The target is a DUF2500 family protein from Holdemanella.

Target sequence: MLRYTRNKYRKESISAKLIEKKEGEYFAIPGKVPSPEAFYELIFMTEEGMKTFEVSVFEYNVVDVGMEGTLVFQGYQLLSFGDWIKEFSL

Starting nanobody (VHH), numbered sequentially along the chain: EVQLVESGGGLVQAGGSLRLFCAASGFTLSGQVVAWLRQAPGKRREWVALIVSDDRTDYADSVKDRFTISRDNAKNTVSLQMNSLKPEDTAIYFCARAGPKNNDLWGQGTQVTVSS

Every structure and outcome here is computed by a structure prediction model, and none is a laboratory measurement.

The first mutant, Ala98Gln + Lys101Leu, ranks far lower than the starting design. Both positions are in the binder's CDR3, where Ala98 sits against the target's Ile43 and Met50, and Lys101 against its Tyr76. The model cannot place the mutant reliably, so there are no new contacts to show which edit matters. The starting design remains the running best.

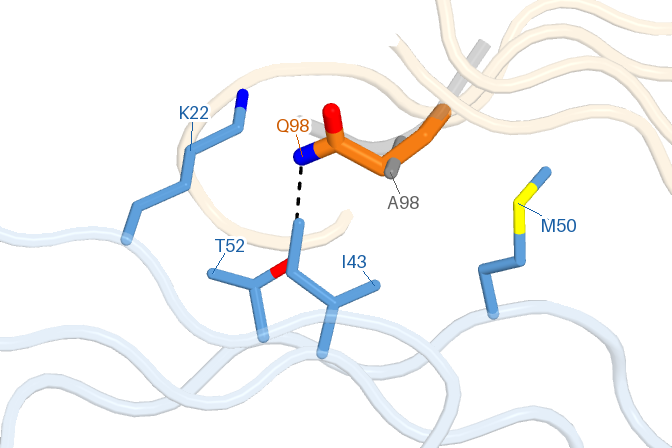
Ala98Gln near the target's Ile43, Met50 and Thr52, with the old side chain in gray, the new one in orange and target residues in blue. These views use one predicted model apiece and draw its polar contacts as dashes; the text goes by what most predictions agree on, which may be fewer bonds.

With Leu50Phe + Lys101Leu, predicted binding is improved. In CDR2, Leu50 touches the target's Ile19, while the larger Phe reaches both Ile19 and Met45, plausibly covering more of this hydrophobic surface. Leu101 keeps the contact with target Tyr76, so that contact does not appear to need a positive charge. The edits share the credit, and both enter the running best.

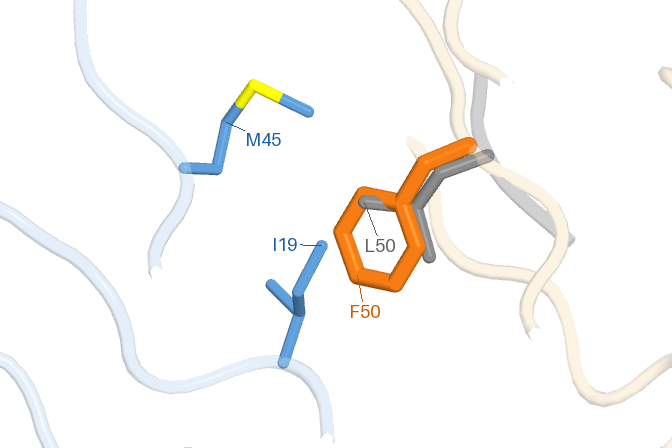
Leu50Phe beside the target's Ile19 and Met45.

Val33Ile + Asp104Asn ranks higher than the running best. In CDR1, Val33 touches only the target's Ile43, whereas Ile, a carbon longer, also reaches Glu20 and Met50. In CDR3, Asn104 lies against target Met50 and hydrogen bonds to its backbone as Asp did, but without the charge. The added packing may outweigh what is lost elsewhere: binder Val52's contact with target Glu20, and binder Gly99's backbone hydrogen bond to target Thr52. Both edits are carried forward.

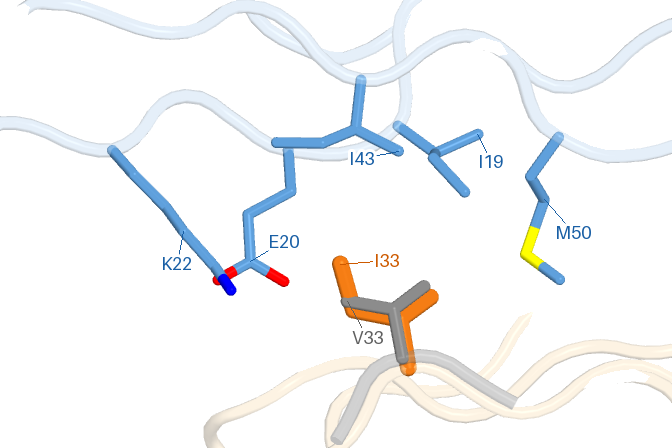
Val33Ile with the target's Glu20, Ile43 and Met50.

The mutant Asn102Tyr + Asn104Asp is much less likely to bind, by the model. CDR3's Asn102 touches the target's Lys51 and hydrogen bonds to the Thr52 backbone. Tyr spreads across target Lys51, Phe73, Gly75 and Tyr76, bonding to the Gly75 backbone instead. Although binder Gly99 regains its hydrogen bond, Asp104 only grazes target Met50 and binder Ile33 loses it altogether. The bulky ring may gain its contacts by shifting the binder off Met50. Neither edit is kept.

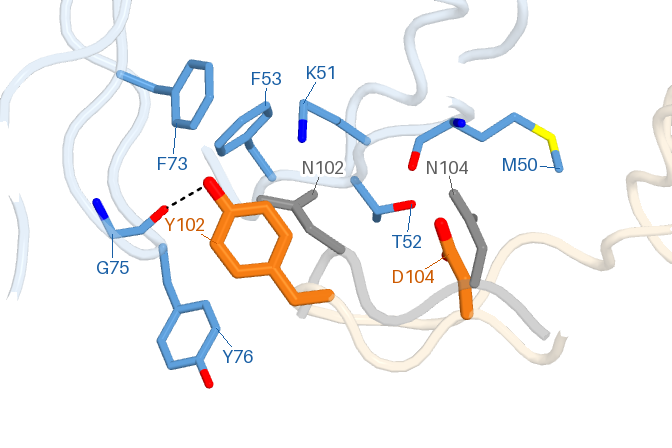
Asn102Tyr + Asn104Asp among the target's Met50, Lys51, Thr52, Phe73, Gly75 and Tyr76.

Arg97Gln + Asn104Leu reduces predicted binding sharply. Arg97, in CDR3, only brushes the target's Met50, but Asn104 hydrogen bonds to that residue's backbone, which a leucine side chain cannot do. This is a plausible cost, though no dependable complex emerges and Arg97 could also be supporting the loop. The running best stands.

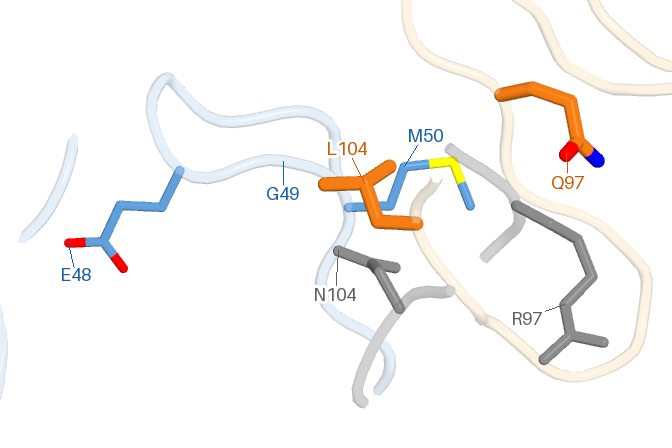
Asn104Leu + Arg97Gln near the target's Glu48, Gly49 and Met50.

Phe50His + Asp58Tyr ranks far below the running best and is dropped. These CDR2 edits put a smaller, more polar ring where Phe covers the target's Ile19 and Met45, and remove the acid that forms a salt bridge with its Lys17. Either change could matter, and the mutant's placement is too uncertain to separate them.

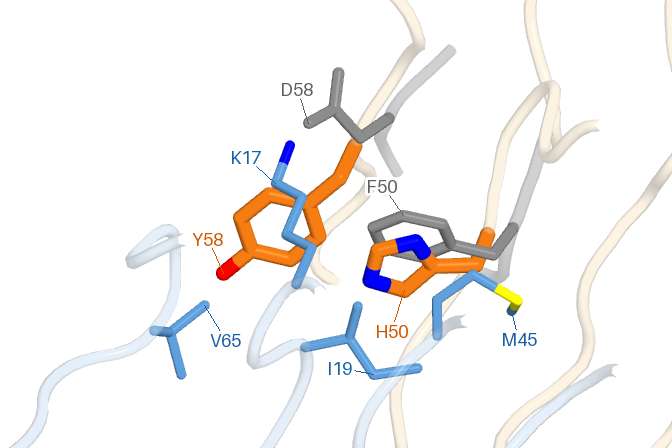
Phe50His + Asp58Tyr near the target's Lys17, Ile19 and Met45.

For Val52Ile + Ala98Val, predicted binding is greatly reduced. In the running best, CDR2's Val52 rests on the target's Ile19 and CDR3's Ala98 on its Met50. Both edits add hydrophobic bulk, and valine also branches right beside the backbone, where room may be short. The model settles on no binding mode that could test this idea, and the pair is set aside.

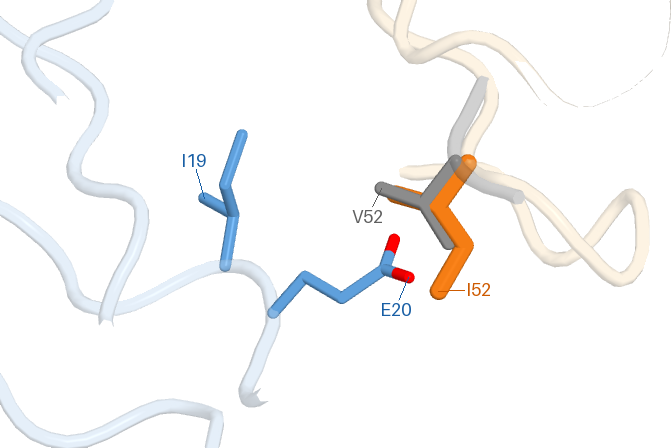
Val52Ile, laid onto the earlier design's pose, beside the target's Ile19 and Glu20.

Asn102Glu + Asn104Phe also ranks far lower, leaving the running best in place. The original asparagines hydrogen bond to the target's backbone at Thr52 and Met50, respectively. An amide side chain can both donate and accept such bonds, whereas charged Glu only accepts and Phe does neither. That loss may be why the model finds no convincing complex.

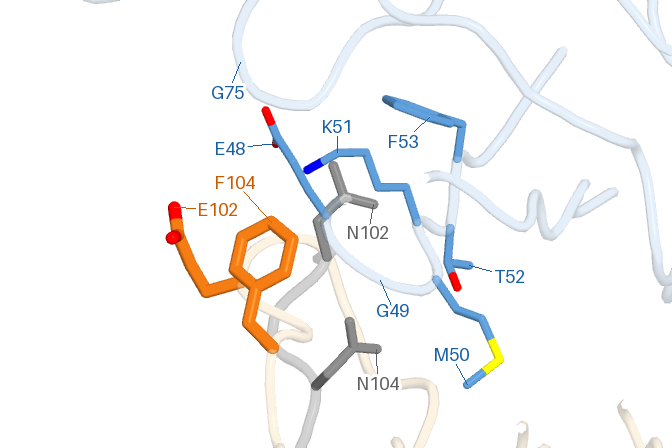
Asn102Glu + Asn104Phe along the target's Gly49, Met50, Lys51 and Thr52.

By the model, Ile33His + Asn104Leu is far less likely to bind. Ile33 fits against the target's Glu20, Ile43 and Met50, a largely hydrophobic spot that a flat, polar histidine may fill poorly. Leu104 again removes the side chain's ability to hydrogen bond. With no reliable placement, the effect of His33 alone stays unknown, and both edits are discarded.

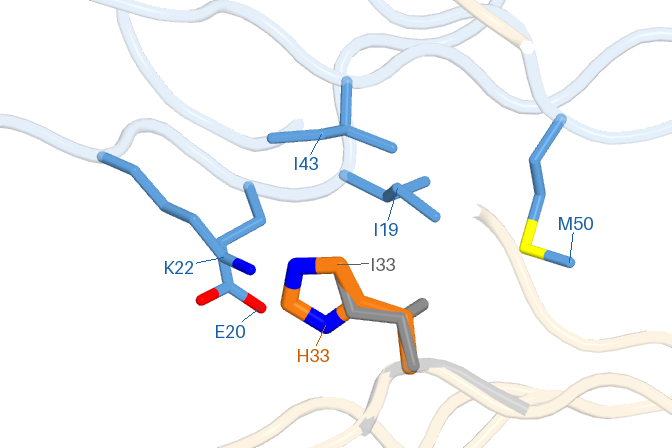
Ile33His, laid onto the earlier design's pose, near the target's Glu20, Ile43 and Met50.

Val52Thr + Asp58Glu ranks lower than the running best. Thr has valine's shape with a hydroxyl in place of a methyl, and it only skims the target's Ile19 and Glu20. The longer Glu58 preserves the salt bridge with target Lys17. Elsewhere, binder Gly99 regains its hydrogen bond to target Thr52, while binder Asn104 loses its packing against Met50. A small shift of the whole binder could account for this, but the contacts do not single out either edit. Neither is retained.

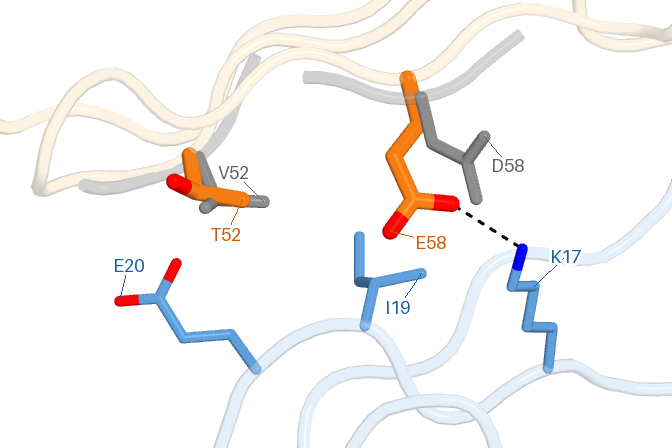
Val52Thr + Asp58Glu with the target's Lys17, Ile19 and Glu20.

Predicted binding falls steeply with Phe50Leu + Arg97Pro, and the running best holds. Returning to Leu gives up the ring that reaches the target's Met45, but the starting design forms a modelled complex with Leu50, and this mutant forms none that can be trusted. Suspicion therefore leans toward Pro97, which restricts the backbone at the base of CDR3 and could distort the loop.

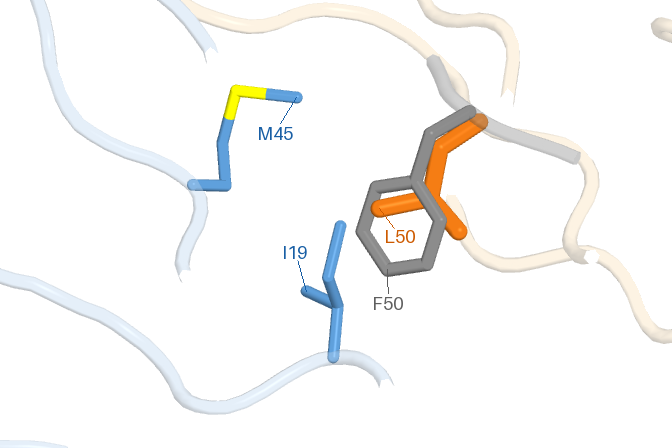
Phe50Leu beside the target's Ile19 and Met45.

The mutant Ala98Gln + Gly99Glu ranks higher. Where Ala98 touches only the target's Met50, Gln lies against Ile43 and Met50 and hydrogen bonds to Thr52, suiting a spot where hydrophobic and polar groups meet. Gly99 hardly reaches target Thr52, but Glu99 bonds to it through its own backbone, perhaps because the loop is less flexible without glycine. Binder Asn102 also gains a hydrogen bond to the target's Gly75 backbone, and binder Asn104 a contact with Gly49.

Both edits join the running best. Gln98 was also in the first mutant, which ranked far lower, so its value seems to depend on the surrounding sequence.

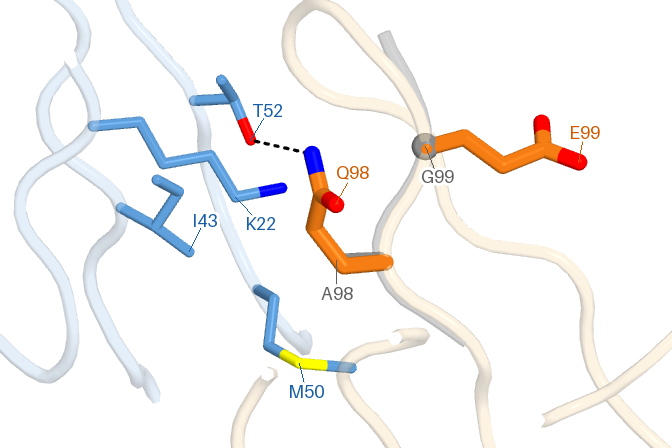
Ala98Gln + Gly99Glu with the target's Ile43, Met50 and Thr52.

With Val52Thr + Asn103Gln, predicted binding is essentially unchanged. Thr52 again loosens the binder's contact with target Ile19, and in CDR3, Gln103 is as marginal to target Met50 as Asn was. Binder Asp54 comes close to the like-charged target Glu20, with no evident net penalty. This tolerance of Thr hints that Asp58Glu contributed to the earlier drop, although the background has since changed. The running best stays as it is.

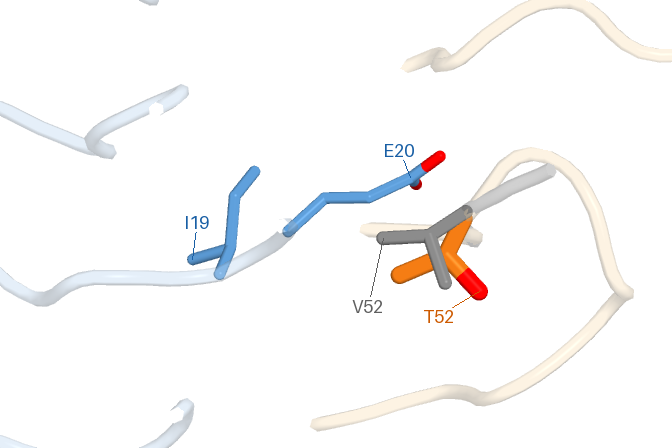
Val52Thr beside the target's Ile19 and Glu20.

Ile33Asn + Ser53His is much less likely to bind, according to the model. Asn33 gains a hydrogen bond to the target's Glu20 but gives up Ile's packing against Glu20, Ile43 and Met50. In CDR2, Ser53 bonds to target Glu20 through both backbone and side chain, whereas His leans against it and keeps only the side-chain bond. Binder Ala35 also loses target Met50, and binder Glu99 its bond to Thr52. A new contact between binder Leu37 and target Glu47 apparently cannot make up for the loosened center, and the pair is dropped.

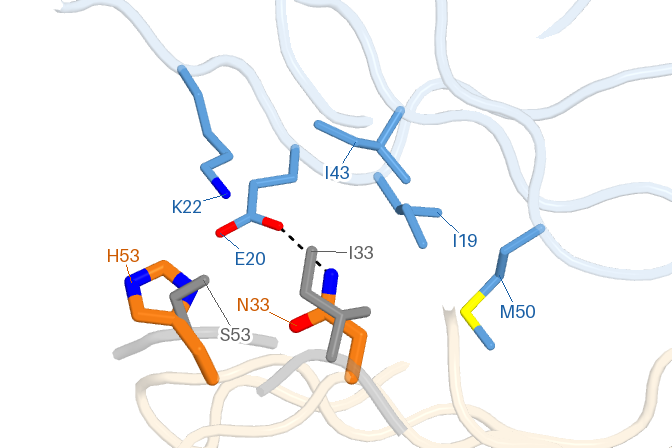
Ile33Asn + Ser53His with the target's Glu20, Ile43 and Met50.

Glu99Gln + Asn103Ile ranks far lower and is not kept. Neither new residue stays in contact with the target: position 99 loses its backbone hydrogen bond to target Thr52, and binder Asn102 loses its bond to the Gly75 backbone. Because the old side chains at 99 and 103 do little directly at the interface, the likely cause is a change in the shape of CDR3.

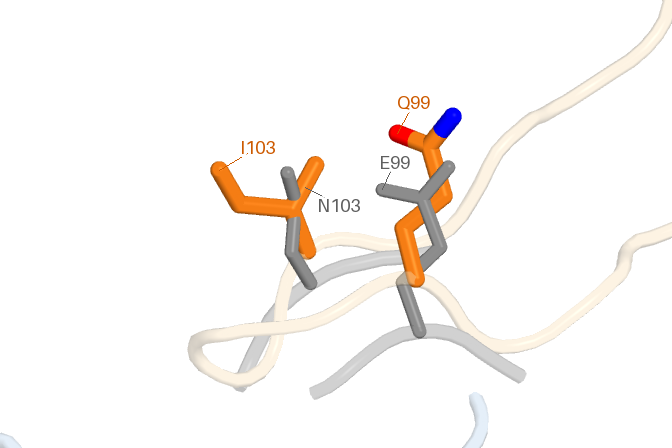
Glu99Gln + Asn103Ile, with no target residue close enough to be drawn.

Predicted binding is reduced for Val52Ile + Asn104Ser. Ser104 still hydrogen bonds to the target's Met50 backbone, but it lacks Asn's packing against Gly49 and Met50, suggesting that the bond is only part of this position's job. Ile52 meets target Glu20 instead of Ile19, and binder Arg56 loses its hydrogen bond to the Ile19 backbone. Either disturbance could explain the decline, and the running best is unchanged.

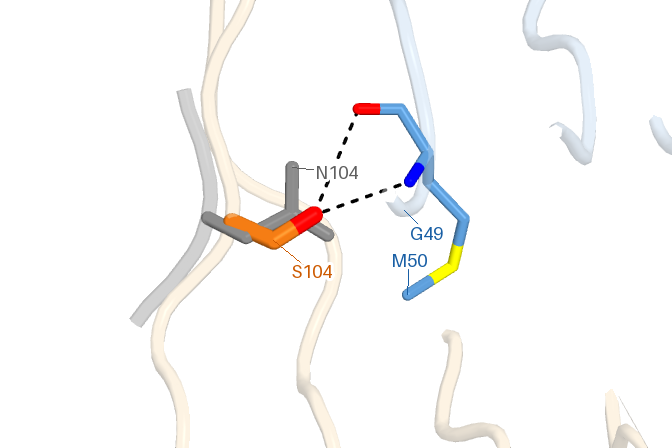
Asn104Ser beside the target's Gly49 and Met50.

Asn102Leu + Asn104Lys ranks far beneath the running best, so neither edit is adopted. Asn102 lies against the target's Lys51 and Phe53 and bonds to the Gly75 backbone, a polar role that Leu cannot fill. Lys104 is long and charged where a compact amide fits against target Gly49 and Met50. The model gives no trustworthy arrangement, so these explanations rest on the old contacts alone.

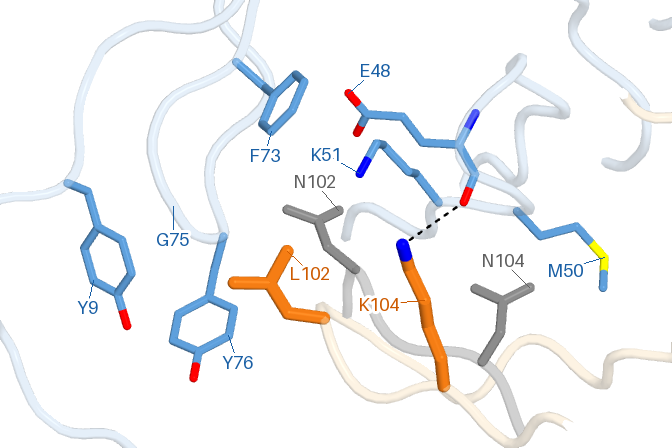
Asn102Leu + Asn104Lys near the target's Met50, Lys51, Gly75 and Tyr76.

Phe50Tyr + Arg56Lys ranks about level with the running best. Tyr keeps the ring against the target's Ile19 and Met45 and adds a hydrogen bond to Lys17. In CDR2, Lys56 makes no lasting contact, whereas Arg bonds to the target's Ile19 backbone. The gain and loss may cancel, or both may be minor. The edits are not carried forward.

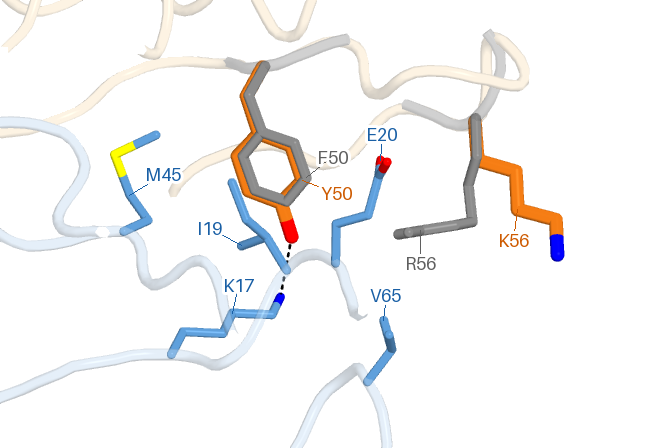
Phe50Tyr + Arg56Lys with the target's Lys17, Ile19 and Met45.

The overall best design carries Val33Ile + Leu50Phe + Ala98Gln + Gly99Glu + Lys101Leu + Asp104Asn. It ranks far higher than the starting design, and the model is confident in its interface.

Final sequence: EVQLVESGGGLVQAGGSLRLFCAASGFTLSGQIVAWLRQAPGKRREWVAFIVSDDRTDYADSVKDRFTISRDNAKNTVSLQMNSLKPEDTAIYFCARQEPLNNNLWGQGTQVTVSS

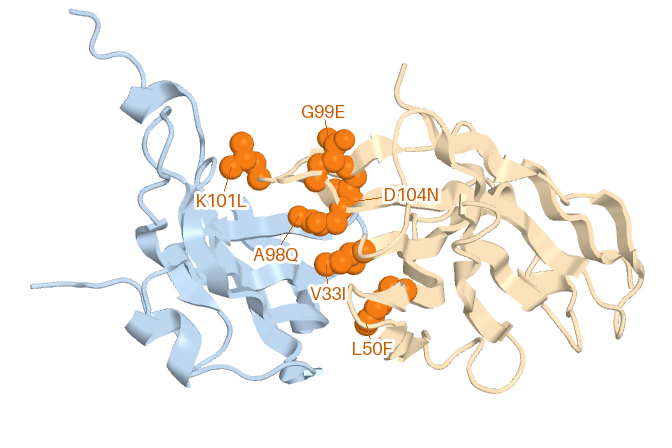
The whole final complex, with the target in pale blue, the binder in pale orange and the side chains that differ from the start as orange spheres.

Against this target, the predictions favor a binder that covers the hydrophobic strand surface formed by Ile19, Ile43, Met45 and Met50. On the binder, that means an aliphatic Ile at 33 and an aromatic Phe or Tyr at 50, supported by Ala35, Trp47 and Val52. Around this patch, the favored design pairs binder Asp58 with target Lys17 and binder Arg44 with target Glu47, while the small binder Ser53 hydrogen bonds to target Glu20.

In CDR3, the predictions favor amides that both pack and hydrogen bond: Gln98 to the target's Thr52, Asn102 to its Gly75 backbone and Asn104 to its Met50 backbone. Binder Glu99 and Leu101 reach target Thr52 through their backbones, and Leu101 also rests against Tyr76.

The model disfavors mutants that put a polar residue at binder position 33 or His at 50, replace Arg97, or exchange Asn102 or Asn104 for bulky, hydrophobic or charged side chains. Even positions with little side-chain contact, such as 99 and 103, call for care. Because every edit is tested with a partner, these preferences are firmest for the combinations actually modelled.